The starting design, a 63-residue minibinder, lay with its first helix and third strand against a mannosyl-glycoprotein endo-beta-N-acetylglucosamidase-like domain-containing protein from Myroides. All structures and binding effects here were model predictions, and experiments might show otherwise.

Target sequence: MAFIAFEELDKYLDNASNYISERWADAKTVQDLFGMDLRILLTVSAVETGWGKFVKHNNYFGIKYAKNMEKQLITTTEYLSTPNAKFPEIISMTKVGDKYKYVVKDYFSVYPTPYDSFKGYYQFLSDNPRYKTALEYKNDPIRFFEEVAKAGYATAPNYASTLKQVFNSVNKRLP

Starting binder sequence: EETALELLRRARDPEEVRRFFEEHGFEVTVRPAPSDNPDLRLFILELRRDGRRLTLHEFFPRR

Here is the predicted structure of the unmutated complex.
């Protein structure tokens, strides 16, 4: 019977540690250039892609179509309070409690490299005035998570608390 | 033989992860956690063995 040592798991054998190792240079470069704490970048991208497991077309931050960006239609799920939402394509709509579960195709940004996606996240926030307050905390991850959630970056009510939980995992595994 | 990292990367359900570690002598606690991505489910897994503990945050797709 094979045994798995805790040291293998704790040291470098989980999804979080693997993701941090793979994306460290991209996050570090954006931090060095723009002053955004790399832990913010690793945390948000981890939540959006499941430690990179589910990333599509290098879109690590789940940024939907922005002007003058290459884009693709991608199947995604949305939970909305209206049955009348418009999307490029609606595959199905099902009532679930007080909400409507939409399975749709929607436009998402496509990036040539993971670095372009990490830089693109900073640029997206910088280009949109509603994130001005969040960016004032670009070197304070906990405050950044609170402010970016208040600004409505994601519709989930627990976005800030999810980011804080995952941030603890990132913080424990830094090189 | 499949490594823990190989299992963690391919698993699509938290019970697959629980089963793997229990077969390797771990006591495993699995609980859901809030997540903002509608295509993903977040679970917190606590692995315990020999008086030691490791906590994982793992994401799985919705069905």
């Amino acid at each position: 019977m094979a045994f798995i040592a805790f040291e293998e798991l704790d040291k470098y054998l989980d999804n979080a540690s693997n993701y941090i190792s793979e994306r460290w240079a991209d996050a570090k470069t954006v931090q060095d250039l723009f002053g955004m704490d790399l832990r913010i970048l690793l945390t948000v991208s981890a939540v959006e892609t499941g430690w990179g497991k589910f990333v599509k077309h290098n879109n690590y931050f789940g940024i939907k179509y922005a002007k003058n960006m290459e884009k693709q239609l991608i199947t995604t799920t949305e939970y909305l309070s209206t049955p009348n939402a418009k999307f490029p394509e609606i595959i199905s709509m099902t009532k679930v409690g007080d909400k409507y579960k939409y399975v749709v195709k929607d436009y998402f940004s496509v990036y040539p490299t993971p670095y372009d996606s990490f830089k693109g996240y900073y640029q997206f926030l910088s280009d949109n005035p509603r994130y001005k307050t969040a960016l004032e905390y670009k070197n304070d991850p906990i405050r950044f998570f609170e402010e970016v959630a208040k600004a409505g970056y994601a519709t989930a009510p627990n976005y800030a608390s999810t980011l804080k939980q995952v941030f603890n995992s990132v913080n424990k595994r830094l090189p | 033989e499949e490594t823990a990292l190989e299992l963690l990367r391919r698993a699509r359900d938290p019970e697959e992860v629980r089963r793997f570690f229990e077969e390797h002598g771990f006591e495993v606690t699995v609980r859901p956690a809030p997540s903002d991505n509608p295509d993903l489910r977040l679970f917190i897994l606590e692995l315990r063995r020999d008086g030691r503990r490791l906590t994982l945050h793992e994401f799985f797709p919705r069905r």

The binder's helix 1 packed against target L13 and D14, and helix 2 against target I4 and L9. Strand 3 made backbone hydrogen bonds to target W51 and R173, while the loop before strand 2 reached target T76 and T77. Below, residues are the binder's unless labelled as the target's, and each variant is compared with the template, the best design up to that point.

Variant 1 was R9->M + R52->P + F59->L. R9 in helix 1 had grazed the target; in strand 3, R52 had contacted target F6 and E7, and F59 target V47, G50 and W51. With these substitutions, the predicted hold loosened greatly. No reliable pose emerged, but proline may have disrupted the strand, or leucine underfilled the aromatic site.

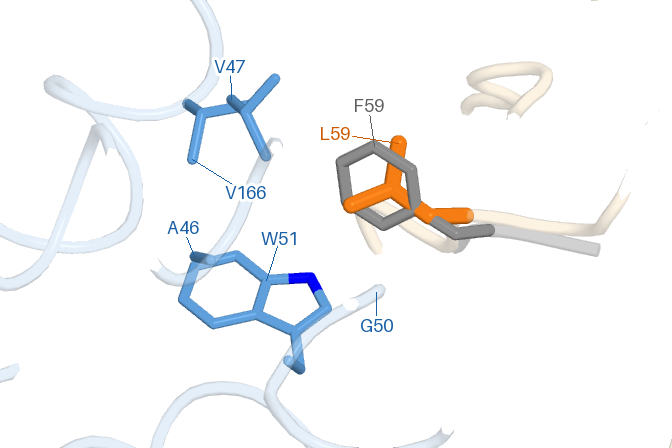
F59->L is shown near target V47, G50 and W51, with the old side chain gray, the new one orange and target residues blue. The close-ups each come from a single predicted structure, whose polar contacts are dashed; only those that persist from model to model count as bonds in the text.

Variant 2 carried R49->I + R52->I + T55->Y. Besides R52, it altered strand residues that had hydrogen-bonded to the target I4 backbone (R49) and target R173 (T55). For this combination, predicted binding got far worse. The binder could not be placed with confidence, leaving the cause unresolved.

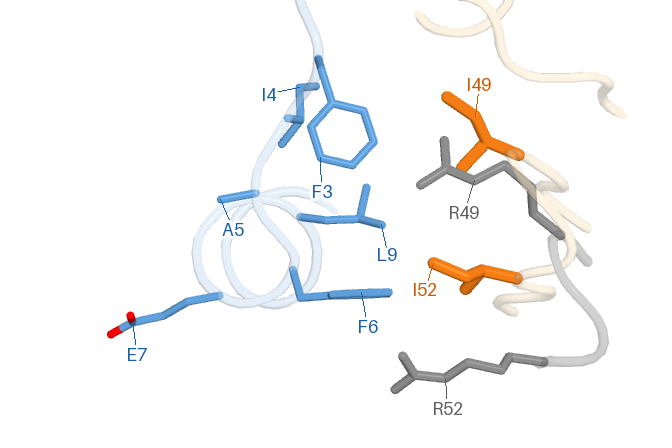
R49->I + R52->I is shown near target I4, F6 and E7.

Variant 3, L54->F, changed a strand 3 leucine resting on target F6 and L9. This binder was predicted to bind more tightly and became the template. The ring kept both contacts and reached target D10, suggesting that a larger hydrophobic group covered the patch better.

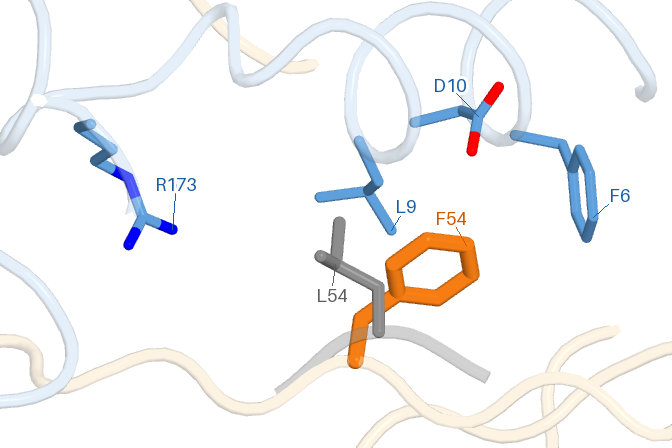
L54->F is shown near target F6, L9 and D10.

Variant 4 was R9->Q + D36->G + H57->D. R9 had brushed target N15, loop residue D36 had touched target Y159 near the like-charged E48, and H57 in strand 3 had bonded to target W51 and S169. When it was modeled, the complex was stabilized, and all three substitutions were kept. Q9 hydrogen-bonded to target N15 and the G36 backbone to target T162, while D57 preserved the histidine's bonds. The new bonds or relief of charge repulsion may have helped, although no substitution was isolated.

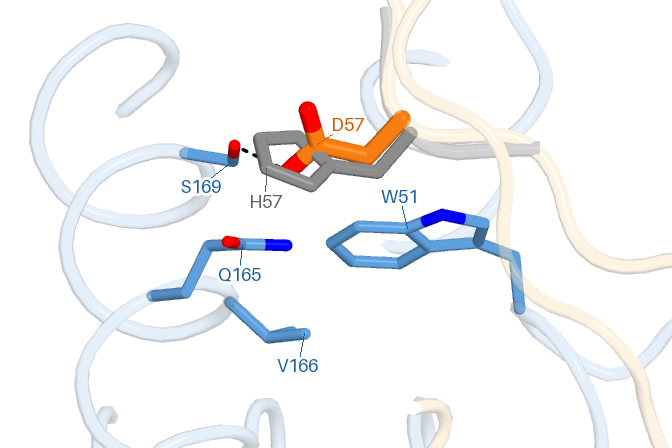
H57->D is shown near target W51, Q165 and S169.

Variant 5, A33->Q, lengthened a loop residue that had skimmed target Q165. With it, the predicted hold was essentially unchanged, and the template stayed. Glutamine made equally marginal contact, apparently adding little.

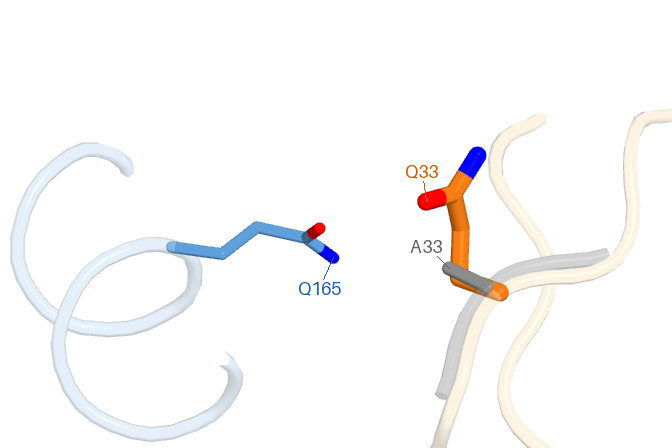
A33->Q is shown near target Q165.

Variant 6 combined L5->T + R49->W + L56->W. L5 in helix 1 had packed against target D14 and N18, R49 had contacted target I4 and F6, and L56 in strand 3 had rested on target D14. Here predicted binding got worse. Both tryptophans found packing, but T5 made only faint contact and position 49 lost its bond to the target I4 backbone. These losses plausibly outweighed the gains.

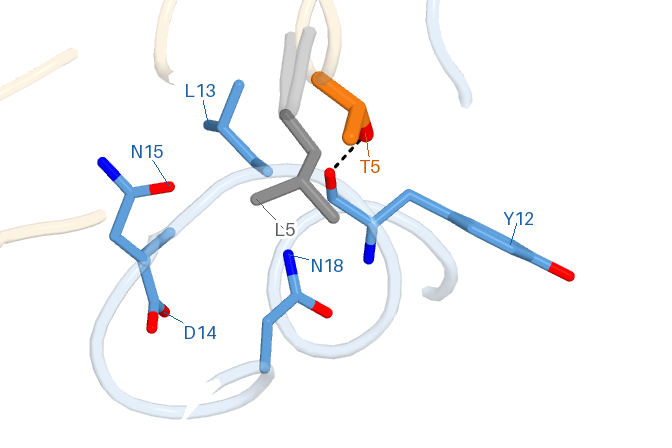
L5->T is shown near target L13, D14 and N18.

Variant 7 was R12->I + L40->V + L42->Y. Loop residue R12 had lacked a steady partner; in strand 2, L40 had packed against target F54 and L42 had grazed target T162 and Q165. This binder was predicted to bind far more loosely. Without a dependable pose, a poor fit along strand 2 remained only a conjecture.

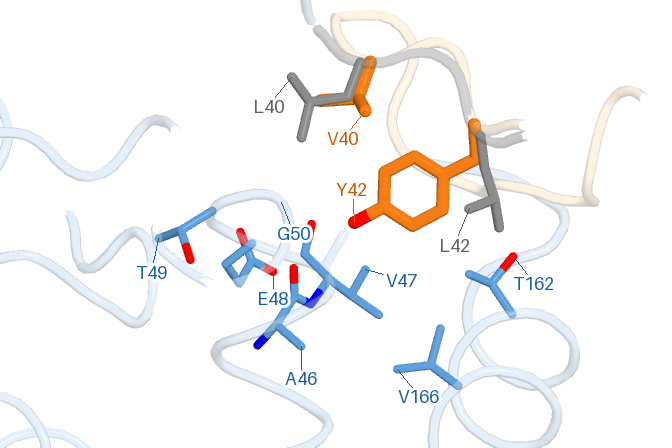
L40->V + L42->Y is laid onto the template's pose near target V47, T49, T162 and V166.

Variant 8 carried L5->A + G36->R + D39->E. L5 had lain on target D14 and N18, G36 had bonded to target T162, and loop residue D39 to target T76 and T77. When it was modeled, the complex was strongly destabilized. R36 reached target E48, Y153 and A154, but A5 scarcely met the target and E39 had no steady partner. The threonine hydrogen bonds may have required aspartate's shorter reach.

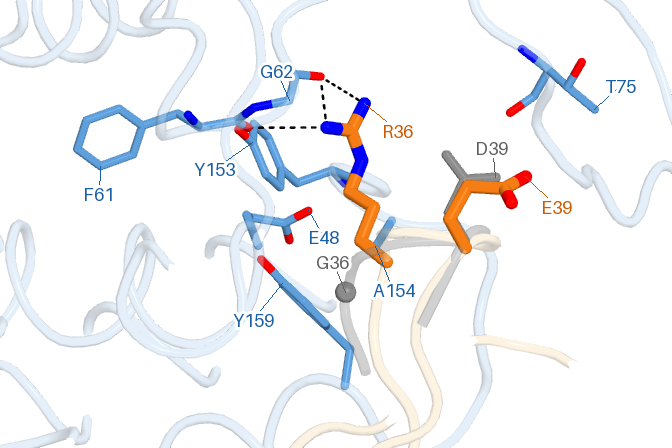
G36->R + D39->E is shown near target E48, T75 and Y153, with the old binder laid onto the new pose.

Variant 9 was Q9->L + L40->F + D57->H. The old residues had engaged target N15, target F54, and target W51 and S169, respectively. With these changes, the predicted hold loosened sharply. F40 added target T49 and H57 kept the existing bonds, but L9 could not hydrogen-bond to target N15 as glutamine had. That loss, extra bulk at 40 or removal of the charge at 57 could have contributed.

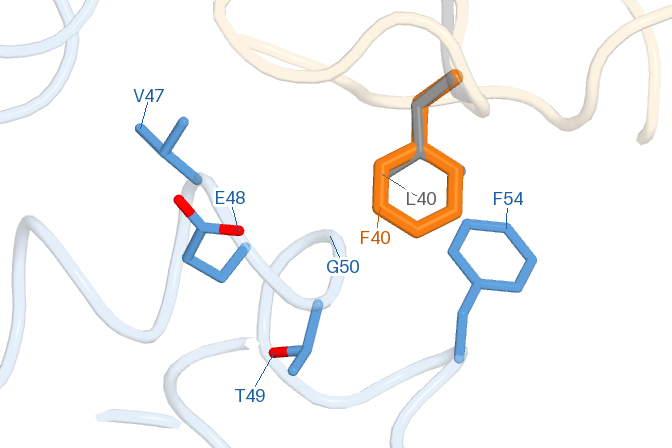
L40->F is shown near target T49 and F54.

Variant 10 combined L5->Y + H24->L + T55->Y. L5 had touched target D14 and N18, H24 in helix 2 target I4, and the T55 backbone target R173. In this case predicted binding got worse. Y5 retained only target N18, L24 disengaged and Y55 lost the backbone bond, so the cost may have been spread across all three sites.

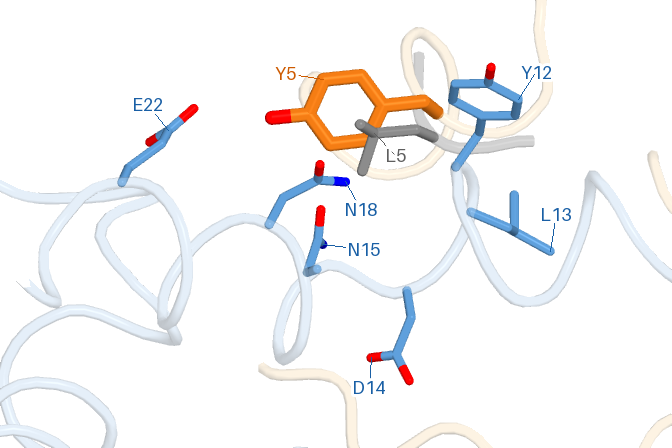
L5->Y is shown near target D14 and N18.

Variant 11 was L8->Y + F20->Y + F60->V. L8 in helix 1 had packed against target D14, with backbone bonds to target N15 and K53. F20 in helix 2 had touched target I4, and F60 in strand 3 had grazed target K53 and F54. This binder was predicted to bind much more loosely. Y20 kept its partner and V60 stayed peripheral, while Y8 packed more widely but lost its backbone bonds, perhaps because the ring displaced the helix.

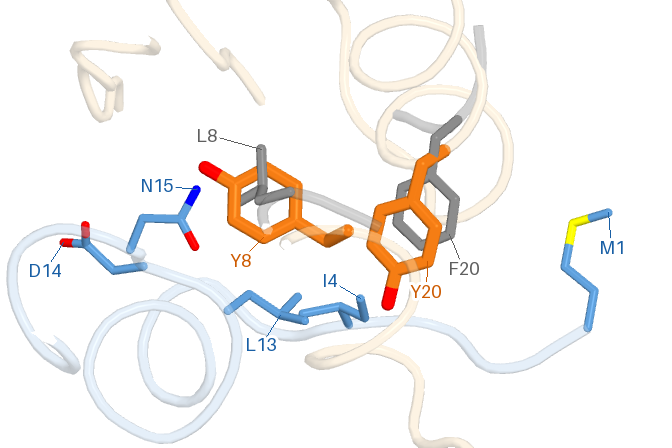
L8->Y + F20->Y is shown near target I4, L13, D14 and N15.

Variant 12 carried A33->Q + S35->A + R52->E. In the loop, A33 had brushed target Q165 and S35 target V47 and T162; R52 had touched target F6 and formed a salt bridge with target D10. When it was modeled, the complex was stabilized, making this the template. Q33 packed against target Q165, A35 remained marginal and E52 had no steady contact. The contacts did not readily explain the gain, but since A33->Q alone had been neutral, it probably required at least one of the other substitutions.

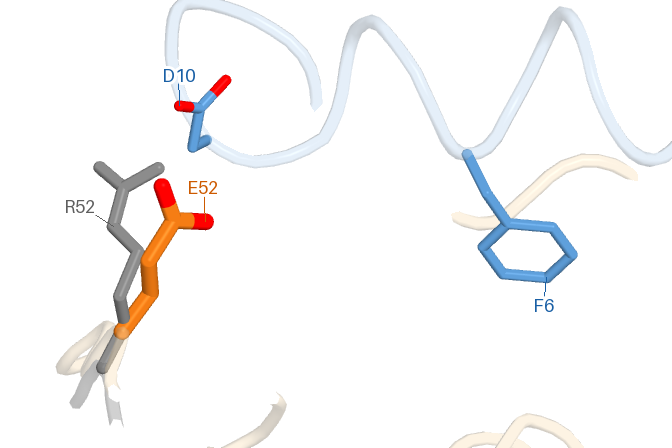
R52->E is shown near target F6 and D10.

Variant 13 was L5->D + Q33->T + D39->S. L5 had covered target L13, D14 and N18, Q33 had touched target Q165, and D39 had bonded to target T76 and T77. With this set, the predicted hold loosened greatly. D5 traded packing for a hydrogen bond to target N18, T33 lost contact and S39 kept only the bond to the target T77 backbone. Lost helix packing and a weakened loop anchor were plausible causes.

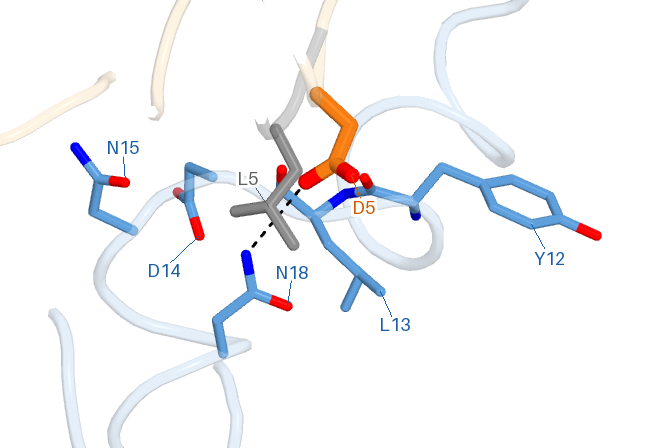
L5->D is shown near target L13, D14 and N18.

Variant 14 combined F21->W + F26->Y + L40->F. F21 in helix 2 and, faintly, loop residue F26 had touched target L9, while L40 had rested on target F54. For these substitutions, predicted binding got worse. W21 kept its partner, Y26 engaged target I4 and F6, and F40 added target E48 and T49. However, N37 lost its bond to the target E48 backbone, possibly through crowding by F40.

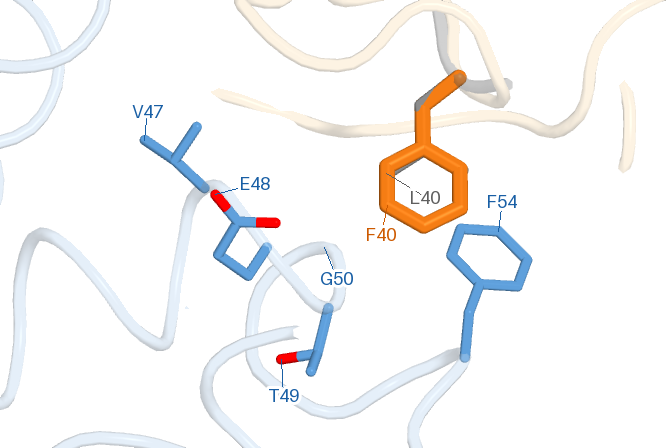
L40->F is shown near target E48, T49 and F54.

Variant 15 was P38->F + L42->N + I44->T. Loop residue P38 had packed against target T77 and Y79, while L42 and I44 in strand 2 had skimmed target Q165. This binder was predicted to bind far more loosely. The pose shifted, none of the new residues made steady contact, and L5 lost its packing. Proline may have been needed to shape the loop.

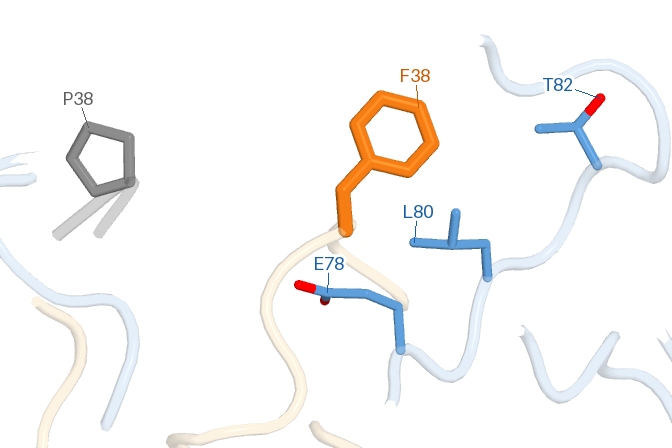
P38->F is shown near target E78, L80 and T82, with the old binder laid onto the new pose.

Variant 16, V30->I, altered a strand 1 residue with no steady target contact. When it was modeled, the complex was largely unaffected, and the template was retained. Isoleucine also lay away from the target, which probably explained the result.

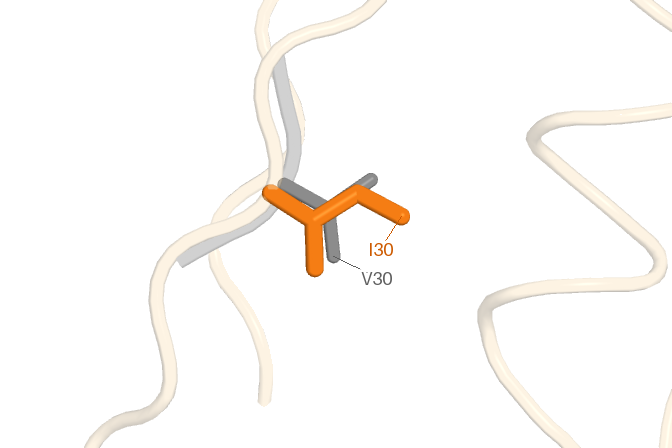
V30->I is shown with no target residue close enough to draw.

Variant 17 carried L40->H + L42->R + L45->F, all in strand 2. L40 had packed against target F54, L42 had grazed target T162 and Q165, and L45 had lacked a steady partner. With these substitutions, the predicted hold tightened, and all were kept. H40 stayed on target F54, F45 remained off the interface, and R42 hydrogen-bonded to target Q165 and packed against target V166. Arginine's long, polar-tipped chain plausibly suited that helix, although it was not tested alone.

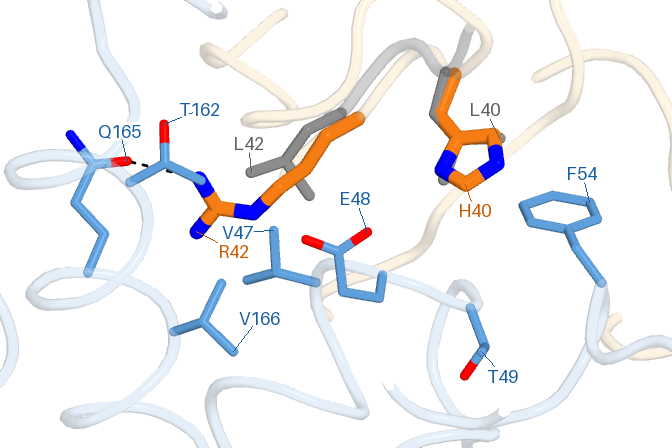
L40->H + L42->R is shown near target F54, Q165 and V166.

Variant 17 was the best design overall and was predicted to bind far better than the starting design. It had accumulated R9->Q + A33->Q + S35->A + D36->G + L40->H + L42->R + L45->F + R52->E + L54->F + H57->D.

Final binder sequence: EETALELLQRARDPEEVRRFFEEHGFEVTVRPQPAGNPDHRRFIFELRRDGERFTLDEFFPRR

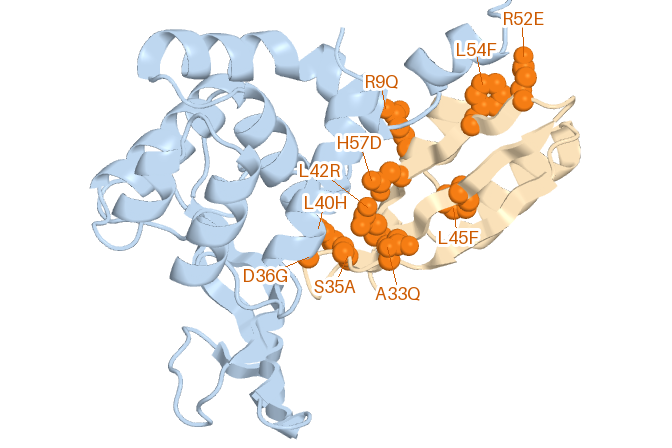
The final complex is shown with the target pale blue, the binder pale orange and side chains that differ from the start as orange spheres.

The predictions favored a binder with leucines at 5 and 8 against target L13 to N18, and with P38 and D39 presenting a rigid loop and a short carboxylate to target T76, T77 and Y79. They favored an intact strand 3, with backbone bonds from T55 and D57 and an aromatic F59 against target V47, G50 and W51. In strand 2, the preferred combination placed histidine at 40 on target F54 and arginine at 42 on target Q165 and V166. Phenylalanine at binder position 54 was the only gain isolated by a single substitution, although it was not among the final design's main contacts; glutamine at 9 and glycine at 36 were favored only within a group.

The predictions disfavored sets that replaced L5 with smaller, charged or aromatic residues, put tyrosine at 8 or 55 or phenylalanine at 40, or changed P38, D39 or F59. Because those substitutions came in combinations, their individual costs remained inferences.